The target was a putative tail fiber protein from Oliverunavirus.

Target sequence: MKLSELFSQLSMGELSNLAMSNEGDGTIMDKWKGKLVVNINSALLAIYSRFELLSKDVLIELSGNRTLYPLEARFAEMNDDSAEIERFIKDGLHDKFTDDVIQITSVQDFTGYQFPINDVEHQYSLFTPQPHVLQVPRPKLGVALSVGYRARHPVIKWDITDNERENQEIILPFFFEDALHNYVAAKVFSSMTGQEHVAKSQELMSYYELNCVNIEDKDLASQTISTTNTVFHKRGFI

Starting minibinder sequence: SEKLEMLKEALYLRKSFEKNFKKAMKDKEEEFQDFLKNRGPKDPEEDRRRHEEEMEENRRDFAEMLEGFMRVNLQKIAQ

Structure prediction before any mutation:
Amino acid sequence: MKLSELFSQLSMGELSNLAMSNEGDGTIMDKWKGKLVVNINSALLAIYSRFELLSKDVLIELSGNRTLYPLEARFAEMNDDSAEIERFIKDGLHDKFTDDVIQITSVQDFTGYQFPINDVEHQYSLFTPQPHVLQVPRPKLGVALSVGYRARHPVIKWDITDNERENQEIILPFFFEDALHNYVAAKVFSSMTGQEHVAKSQELMSYYELNCVNIEDKDLASQTISTTNTVFHKRGFI
Amino acid sequence: SEKLEMLKEALYLRKSFEKNFKKAMKDKEEEFQDFLKNRGPKDPEEDRRRHEEEMEENRRDFAEMLEGFMRVNLQKIAQ
């Protein structure tokens, strides 16, 4: 759905009694839209962290001297930052690596061998000391690994100079829409003063949790994983 | 034109791998020369032999990786 549609849904729904919603008429006052985008990004991150909705992969090039490989945009080949940093993340110009990694899920070499991860008893095991950091205990010079990871939803940007900013796409299966609404509204009420708003925030968060549990019980998210995994099919492994 | 973009990215990444490998091999040679100079090797012929074997193995492994990378990418582009 588009960001404009989400604003309309919130105005007529969970935020309808607030001044920003113009008596629930399907509009949000412009001065509040930027703050709502902050909460929308928070909600999308929470949902994408809880459910594997987007899987990506990227190539990294090992060096003989480095054992820790943080999957951060500053280490990407296509990053235009002029810092003198080793660029071990081999992304493409048309698919630049961004700071969107939630958790590393798999690692394989060019033969298709899947490395064990966090198995201290396995001689070939790699490790993740942080969710986005790959540790290669014995890096072989010139070897490339394909690292699969769970990615967050693209950040919704609120640029006042962009006349098309409300046309930004929210990529979310429709059965998450109630969870999204409840989480965003809970965040809005949590920032307001008064016990009534704290209580409303807690109520909405409980509905969000119920939405997520129901989705997990039906296994809907795992059945809808149509990954946008571009590296296995674009950059040459498997 | 999508096929052309895929080819451009594969060729760019190949060039990046080659550049970085050449630099890493040069750095490794410099480290070895510093080792010989600063520590006074007990058996310099054996140390040179081990170093040369390692360097050749690295070149061989890199060539295999690069060939595999290009083969898979060219197969994808042909589809």

All structures and effects on binding described here were computed, not measured in an experiment.

Round 1 changed binder lysine 28 to glutamine, glutamate 64 to aspartate and phenylalanine 69 to isoleucine, and predicted affinity was lower than for the starting design. Originally, Phe69 in the binder's second helix rested against target Leu59, while binder Lys28 and Glu64 grazed target Leu141 and Phe110, respectively. The variant could not be placed reliably on the target, so its contacts were unknown and no single swap could be blamed. The starting design remained the parent sequence.

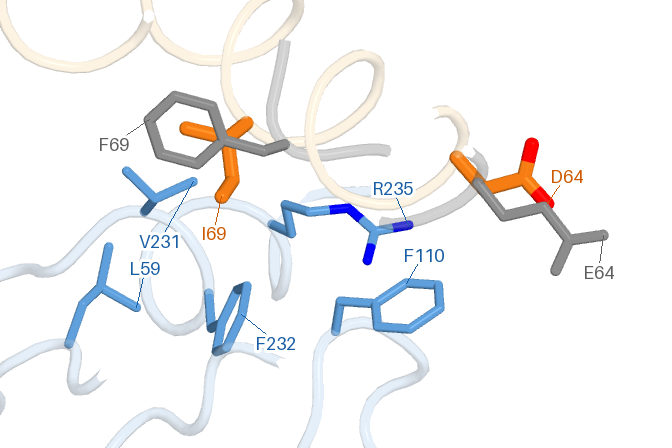
Phenylalanine 69 to isoleucine and glutamate 64 to aspartate, with old side chains in gray, new ones in orange, and target residues, including Leu59 and Phe110, in blue. In every panel, a dashed line is a polar contact in that particular model; only those that persist from model to model count as bonds in the text.

Round 2 combined phenylalanine 17 to tyrosine, alanine 24 to asparagine and aspartate 61 to glutamate, and scored below the parent sequence. Binder Phe17 had nestled among target Leu59, Glu61, Lys90 and Ala144, Ala24 had touched target Leu141, and Asp61 had formed a salt bridge with target Lys140. Adding polar groups at two nonpolar contacts may have been costly, but the modelled complex was too uncertain to show this.

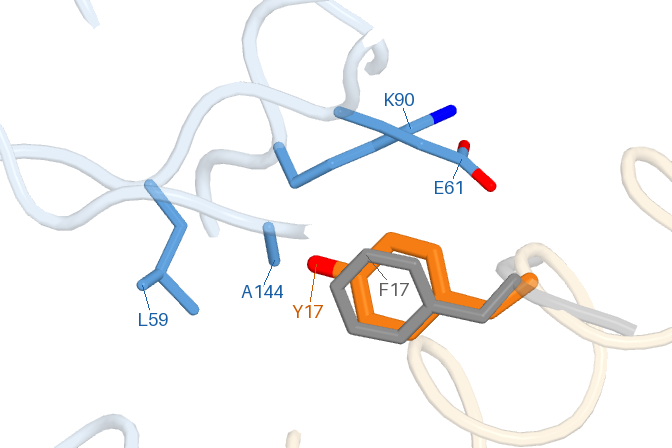
Phenylalanine 17 to tyrosine, overlaid on the parent pose, with target Leu59, Glu61, Lys90 and Ala144.

In round 3, alanine 24 to phenylalanine alone was predicted to impair binding. The methyl group of Ala24, on the binder's first helix, had sat directly against target Leu141. No dependable binding arrangement emerged with phenylalanine, suggesting that the site lacked room for a ring, even a hydrophobic one.

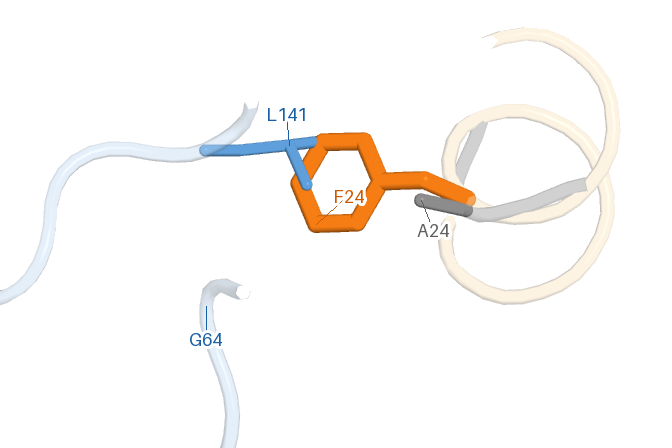
Alanine 24 to phenylalanine, overlaid on the parent pose, near target Gly64 and Leu141.

Round 4 swapped glutamate 18 to isoleucine in the first helix, and predicted affinity was higher. Neither side chain made a lasting contact with the target. Elsewhere, binder Asn20 gained packing against target Glu61 and binder Met65 against target Val143, while binder Glu57 lost its salt bridge to target Lys140. The contacts did not directly explain the gain, which may have reflected a small change in how the helices settled. Ile18 was carried forward.

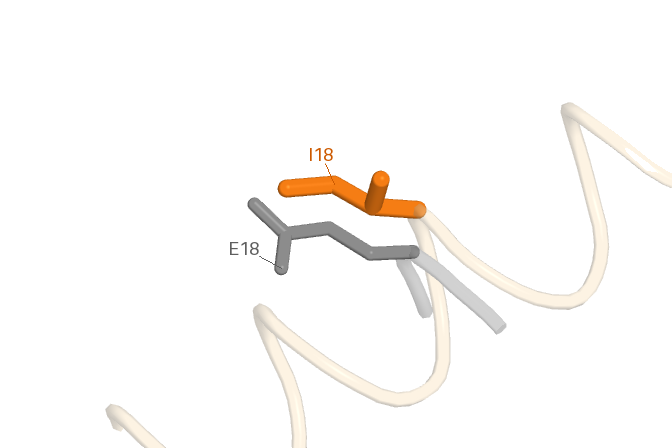
Glutamate 18 to isoleucine, with no target residue near enough to be drawn.

Round 5 changed methionine 65 to phenylalanine in the second helix, and the variant scored far above the parent sequence. Methionine had lain against target Phe110 and Val143; phenylalanine kept both contacts and also reached Ala144. A broad, rigid ring probably filled this hydrophobic patch better than a flexible chain did. Binder Lys28 also settled against target Leu141, while binder Tyr12 lost contact with target Met78. Phe65 joined the parent sequence.

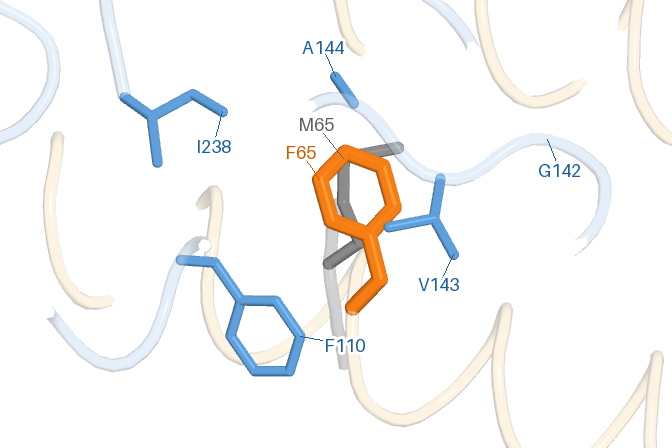
Methionine 65 to phenylalanine beside target Phe110, Val143 and Ala144.

In round 6, lysine 28 to histidine was predicted to be very harmful. The binder's lysine had leaned on target Leu141, whereas histidine found no consistent partner, and packing between binder Glu64 and target Phe110 also disappeared. The long hydrocarbon stem of lysine plausibly supplied a nonpolar contact that the shorter, polar ring could not reproduce.

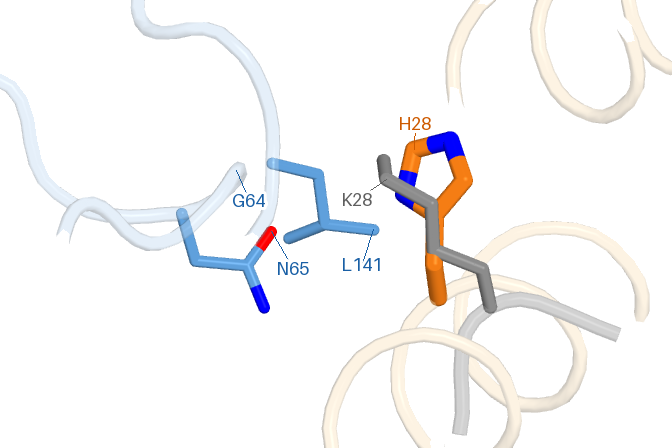
Lysine 28 to histidine near target Gly64, Asn65 and Leu141.

Round 7 introduced methionine 6 to tyrosine, alanine 24 to tryptophan and asparagine 73 to tyrosine. Predicted affinity was much lower. In the parent sequence, Met6 had no regular target contact, Ala24 met target Leu141, and Asn73 hydrogen-bonded to the backbone of target Phe237. The variant's position on the target was unresolved. Crowding at position 24 would agree with round 3, although tryptophan was not tested alone.

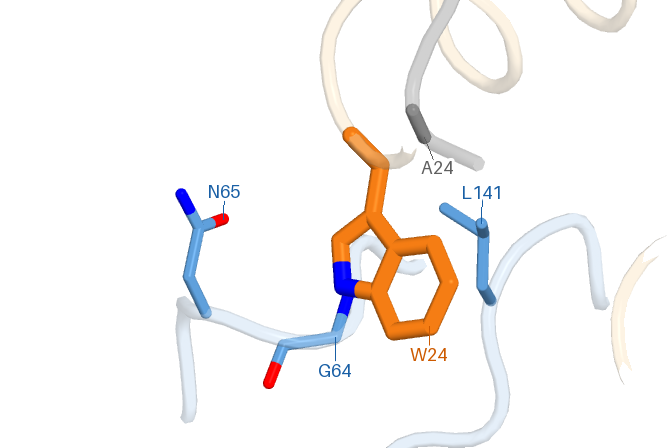
Alanine 24 to tryptophan near target Gly64, Asn65 and Leu141.

Round 8 made the swaps leucine 13 to valine, glycine 68 to phenylalanine and valine 72 to isoleucine, which together were predicted to impair binding severely. The original contacts were all light: binder Leu13 brushed target Leu59 and Lys90, and binder Gly68 and Val72 brushed target Phe110. A ring in place of glycine might have obstructed the helix's approach, but no trustworthy complex was obtained and the three effects could not be separated.

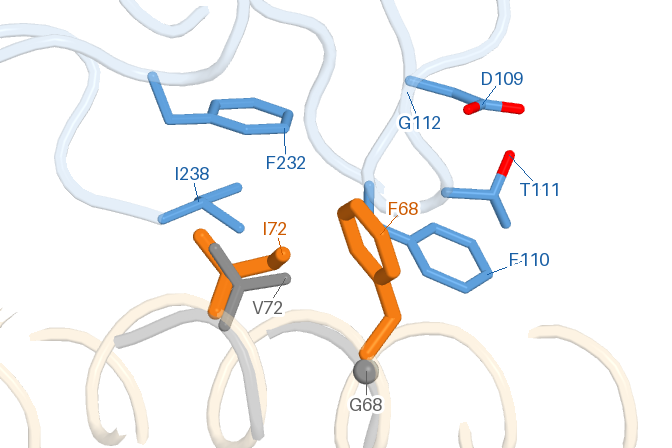
Valine 72 to isoleucine and glycine 68 to phenylalanine, overlaid on the parent pose, near target Phe110, Phe232 and Ile238.

In round 9, a variant with serine 16 to leucine, phenylalanine 62 to lysine and asparagine 73 to serine scored below the parent sequence. Binder Leu16 made fuller contact with target Glu77 and Lys90 than serine had. Lys62 retained phenylalanine's contact with target Gly142 and added a hydrogen bond to its backbone, while Ser73 lost the bond to the backbone of target Phe237. Binder Tyr12 and Phe17 gained packing against target Met78 and Lys90, respectively. The added contacts apparently did not offset the loss of the ring, the Asn73 bond or both.

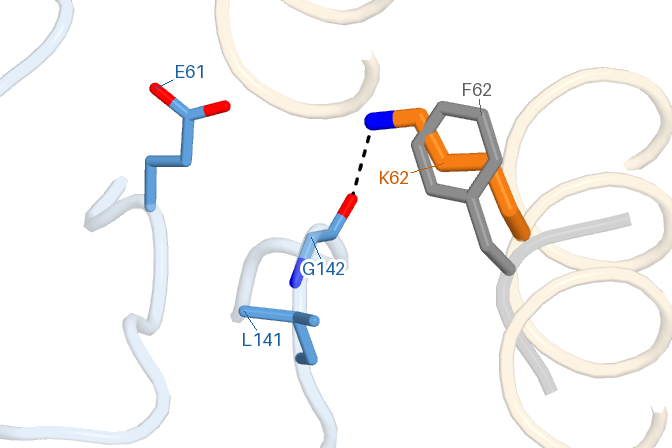
Phenylalanine 62 to lysine beside target Glu61, Leu141 and Gly142.

Round 10 combined alanine 10 to valine, tyrosine 12 to arginine and asparagine 73 to methionine, and was predicted to improve binding. Binder Tyr12 had hydrogen-bonded to target Glu77; Arg12 formed a salt bridge with it and a hydrogen bond to the backbone of target Asp91. Binder position 10 had no persistent contact before or after, and Met73 traded the backbone bond to target Phe237 for a glancing contact with target Gly236. Pairing a positive side chain with an acidic loop residue was a plausible source of the gain, but no variant isolated it. All three swaps entered the parent sequence.

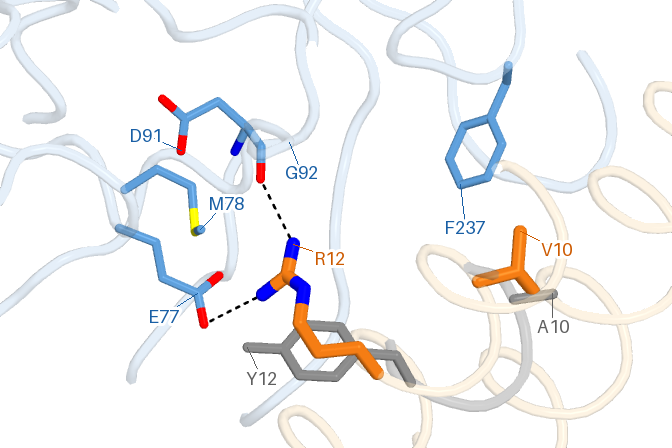
Tyrosine 12 to arginine and alanine 10 to valine, with target Glu77, Met78 and Asp91.

Round 11 changed phenylalanine 62 to leucine in the second helix, and predicted affinity was far lower. The ring had lain against target Gly142, which leucine only skimmed. Because glycine has no side chain, it leaves backbone exposed, and a flat aromatic ring probably covered that surface better than a shorter, branched group.

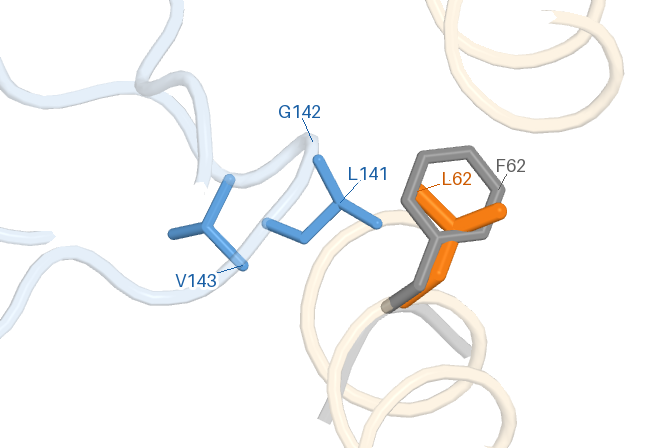
Phenylalanine 62 to leucine beside target Leu141, Gly142 and Val143.

In round 12, alanine 24 to glycine, arginine 39 to glycine and lysine 76 to arginine were together predicted to be harmful. Binder Gly24 kept little of alanine's contact with target Leu141, and position 39 had no stable partner on the target in either form. Arg76 preserved lysine's hydrogen bond to the backbone of target Gly236 and added one to that of Phe237. Any benefit may have been outweighed by the missing methyl group or by glycine's tendency to destabilize helices.

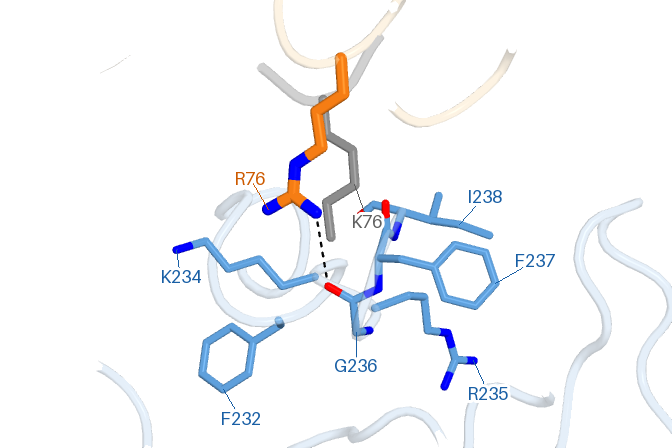
Lysine 76 to arginine near target Lys234, Gly236 and Phe237.

Round 13 swapped phenylalanine 69 to leucine and scored far below the parent sequence. Binder Phe69 had spanned target Leu59, on a strand, and Phe237, in a loop near the chain's end; leucine reached only Phe237. Binder Ser16 gained hydrogen bonds to target Glu77 and Lys90, and binder Val72 gained contact with target Gly236. The large loss despite these additions suggested that bridging the two hydrophobic residues mattered more.

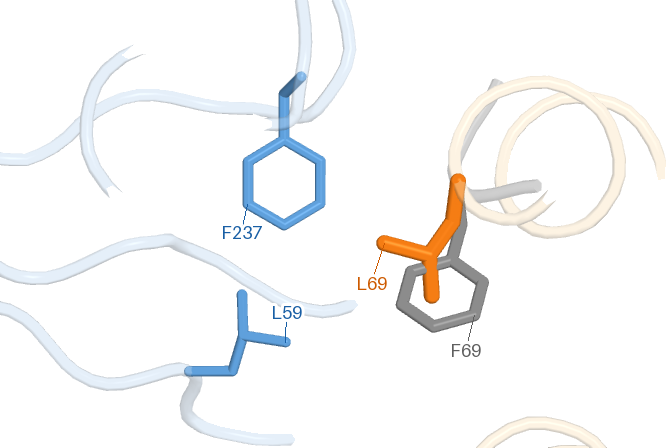
Phenylalanine 69 to leucine with target Leu59 and Phe237.

With asparagine 20 to lysine in round 14, predicted affinity was lower. Asn20, on the binder's first helix, had both touched and hydrogen-bonded to target Glu61. Lysine stayed against Glu61, formed a salt bridge with it and bonded to the backbone of target Arg87, but also brought its positive charge close to target Lys90. Binder Ser16 and Lys76 gained hydrogen bonds as well. Repulsion from Lys90 may have outweighed these gains, leaving a neutral amide better suited to this site of mixed charge.

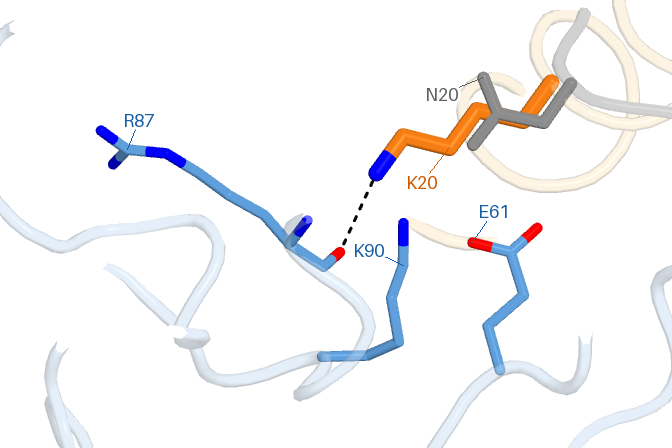
Asparagine 20 to lysine among target Glu61, Arg87 and Lys90.

In round 15, phenylalanine 69 to glutamate was predicted to impair binding greatly. The swap removed the ring that had linked target Leu59 and Phe237, and the variant could not be positioned with any certainty. Burying a carboxylate between nonpolar side chains is generally costly, and together with round 13 the result pointed to a need for a large hydrophobic group here.

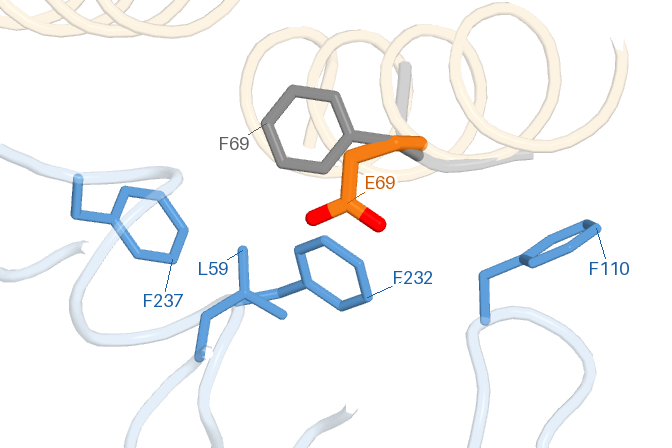
Phenylalanine 69 to glutamate with target Leu59, Phe110, Phe232 and Phe237.

Round 16 brought together leucine 13 to glutamine, valine 72 to leucine and lysine 76 to valine, and scored far below the parent sequence. Binder Leu13 had rested on target Lys90 and Val72 on target Phe237, while Lys76 had bonded to the backbone of target Gly236. A valine side chain cannot donate such a bond, and glutamine is more polar than leucine, but without a credible model of the complex the cause remained open.

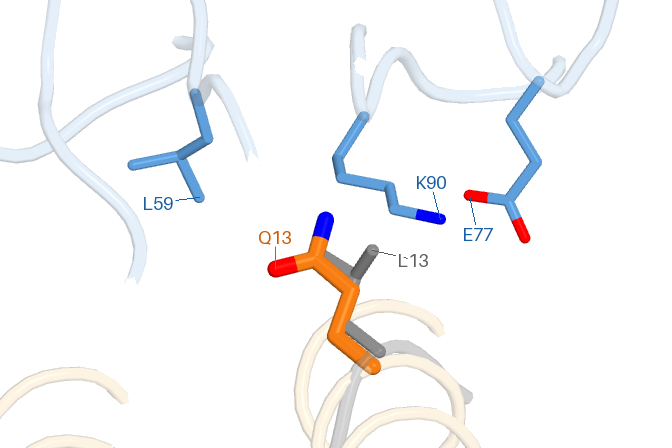
Leucine 13 to glutamine, overlaid on the parent pose, near target Leu59, Glu77 and Lys90.

Round 17 changed phenylalanine 17 to tryptophan, asparagine 20 to tyrosine and glutamate 64 to leucine. The set was predicted to be very harmful. Binder Phe17 had contacted target Glu61, Lys90 and Ala144, Asn20 had bonded to that same Glu61, and binder Glu64 had lain against target Phe110. Two enlarged side chains one helical turn apart may have crowded each other or the target, although the new contacts could not be established.

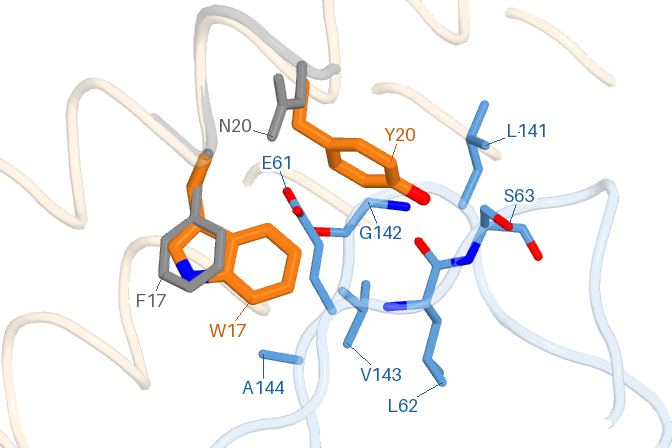
Asparagine 20 to tyrosine and phenylalanine 17 to tryptophan, overlaid on the parent pose, near target Glu61, Gly142 and Ala144.

Round 18 tested asparagine 20 to tyrosine alone, and predicted affinity was much lower. Tyrosine still touched target Glu61, but its hydrogen bonds went to that residue's backbone and to target Glu86, and the binder shifted on the target. The larger side chain apparently could not be accommodated in the original arrangement. This swap was thus sufficient for a large loss, which left the effects of its two companions in round 17 unknown.

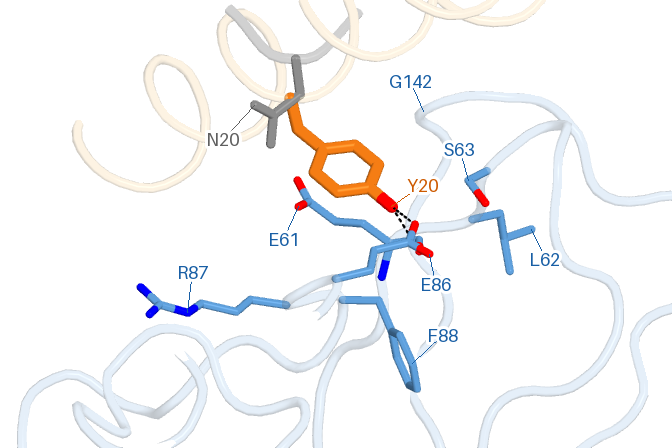
Asparagine 20 to tyrosine with target Glu61, Glu86 and Arg87.

The best design overall was the parent sequence established in round 10, which scored far above the starting design and had a confidently predicted interface. It carried glutamate 18 to isoleucine, methionine 65 to phenylalanine, alanine 10 to valine, tyrosine 12 to arginine and asparagine 73 to methionine.

Final minibinder sequence: SEKLEMLKEVLRLRKSFIKNFKKAMKDKEEEFQDFLKNRGPKDPEEDRRRHEEEMEENRRDFAEFLEGFMRVMLQKIAQ

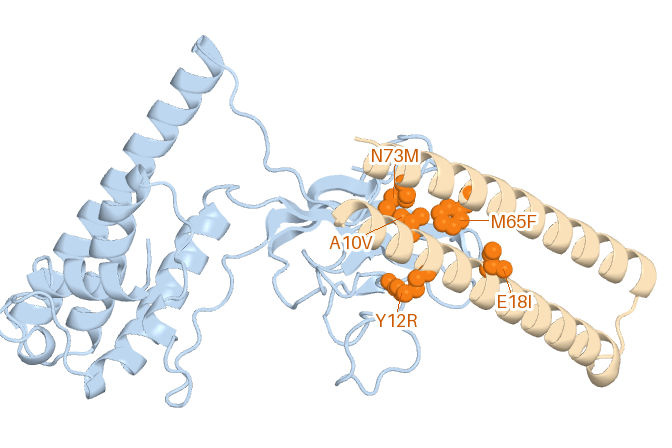
The final complex, with the target in pale blue, the binder in pale orange and side chains that differ from the start as orange spheres.

The predictions favored three aromatic rings along the binder's second helix: Phe62 over target Gly142, Phe65 against target Phe110, Val143 and Ala144, and Phe69 between target Leu59 and Phe237. Further along that helix, Val72 and Lys76 met the target's terminal loop. On the first helix, the preferred design retained hydrophobic Leu13 and Phe17 against target Lys90, a compact, neutral Asn20 bonded to target Glu61, and a small Ala24 and long-stemmed Lys28 against target Leu141. Positively charged Arg12 opposite target Glu77 was favored as part of a group of swaps, and Ile18 was favored without a lasting contact of its own.

The predictions argued against leucine in place of the rings at binder positions 62 and 69, a negative charge at 69, lysine or tyrosine at 20, a bulky ring at 24 and histidine at 28. Glycine at position 24 also fared poorly, though only in combination. Additional hydrogen bonds did not rescue predicted affinity when they came with lost aromatic packing, a nearby like charge or a displaced binder.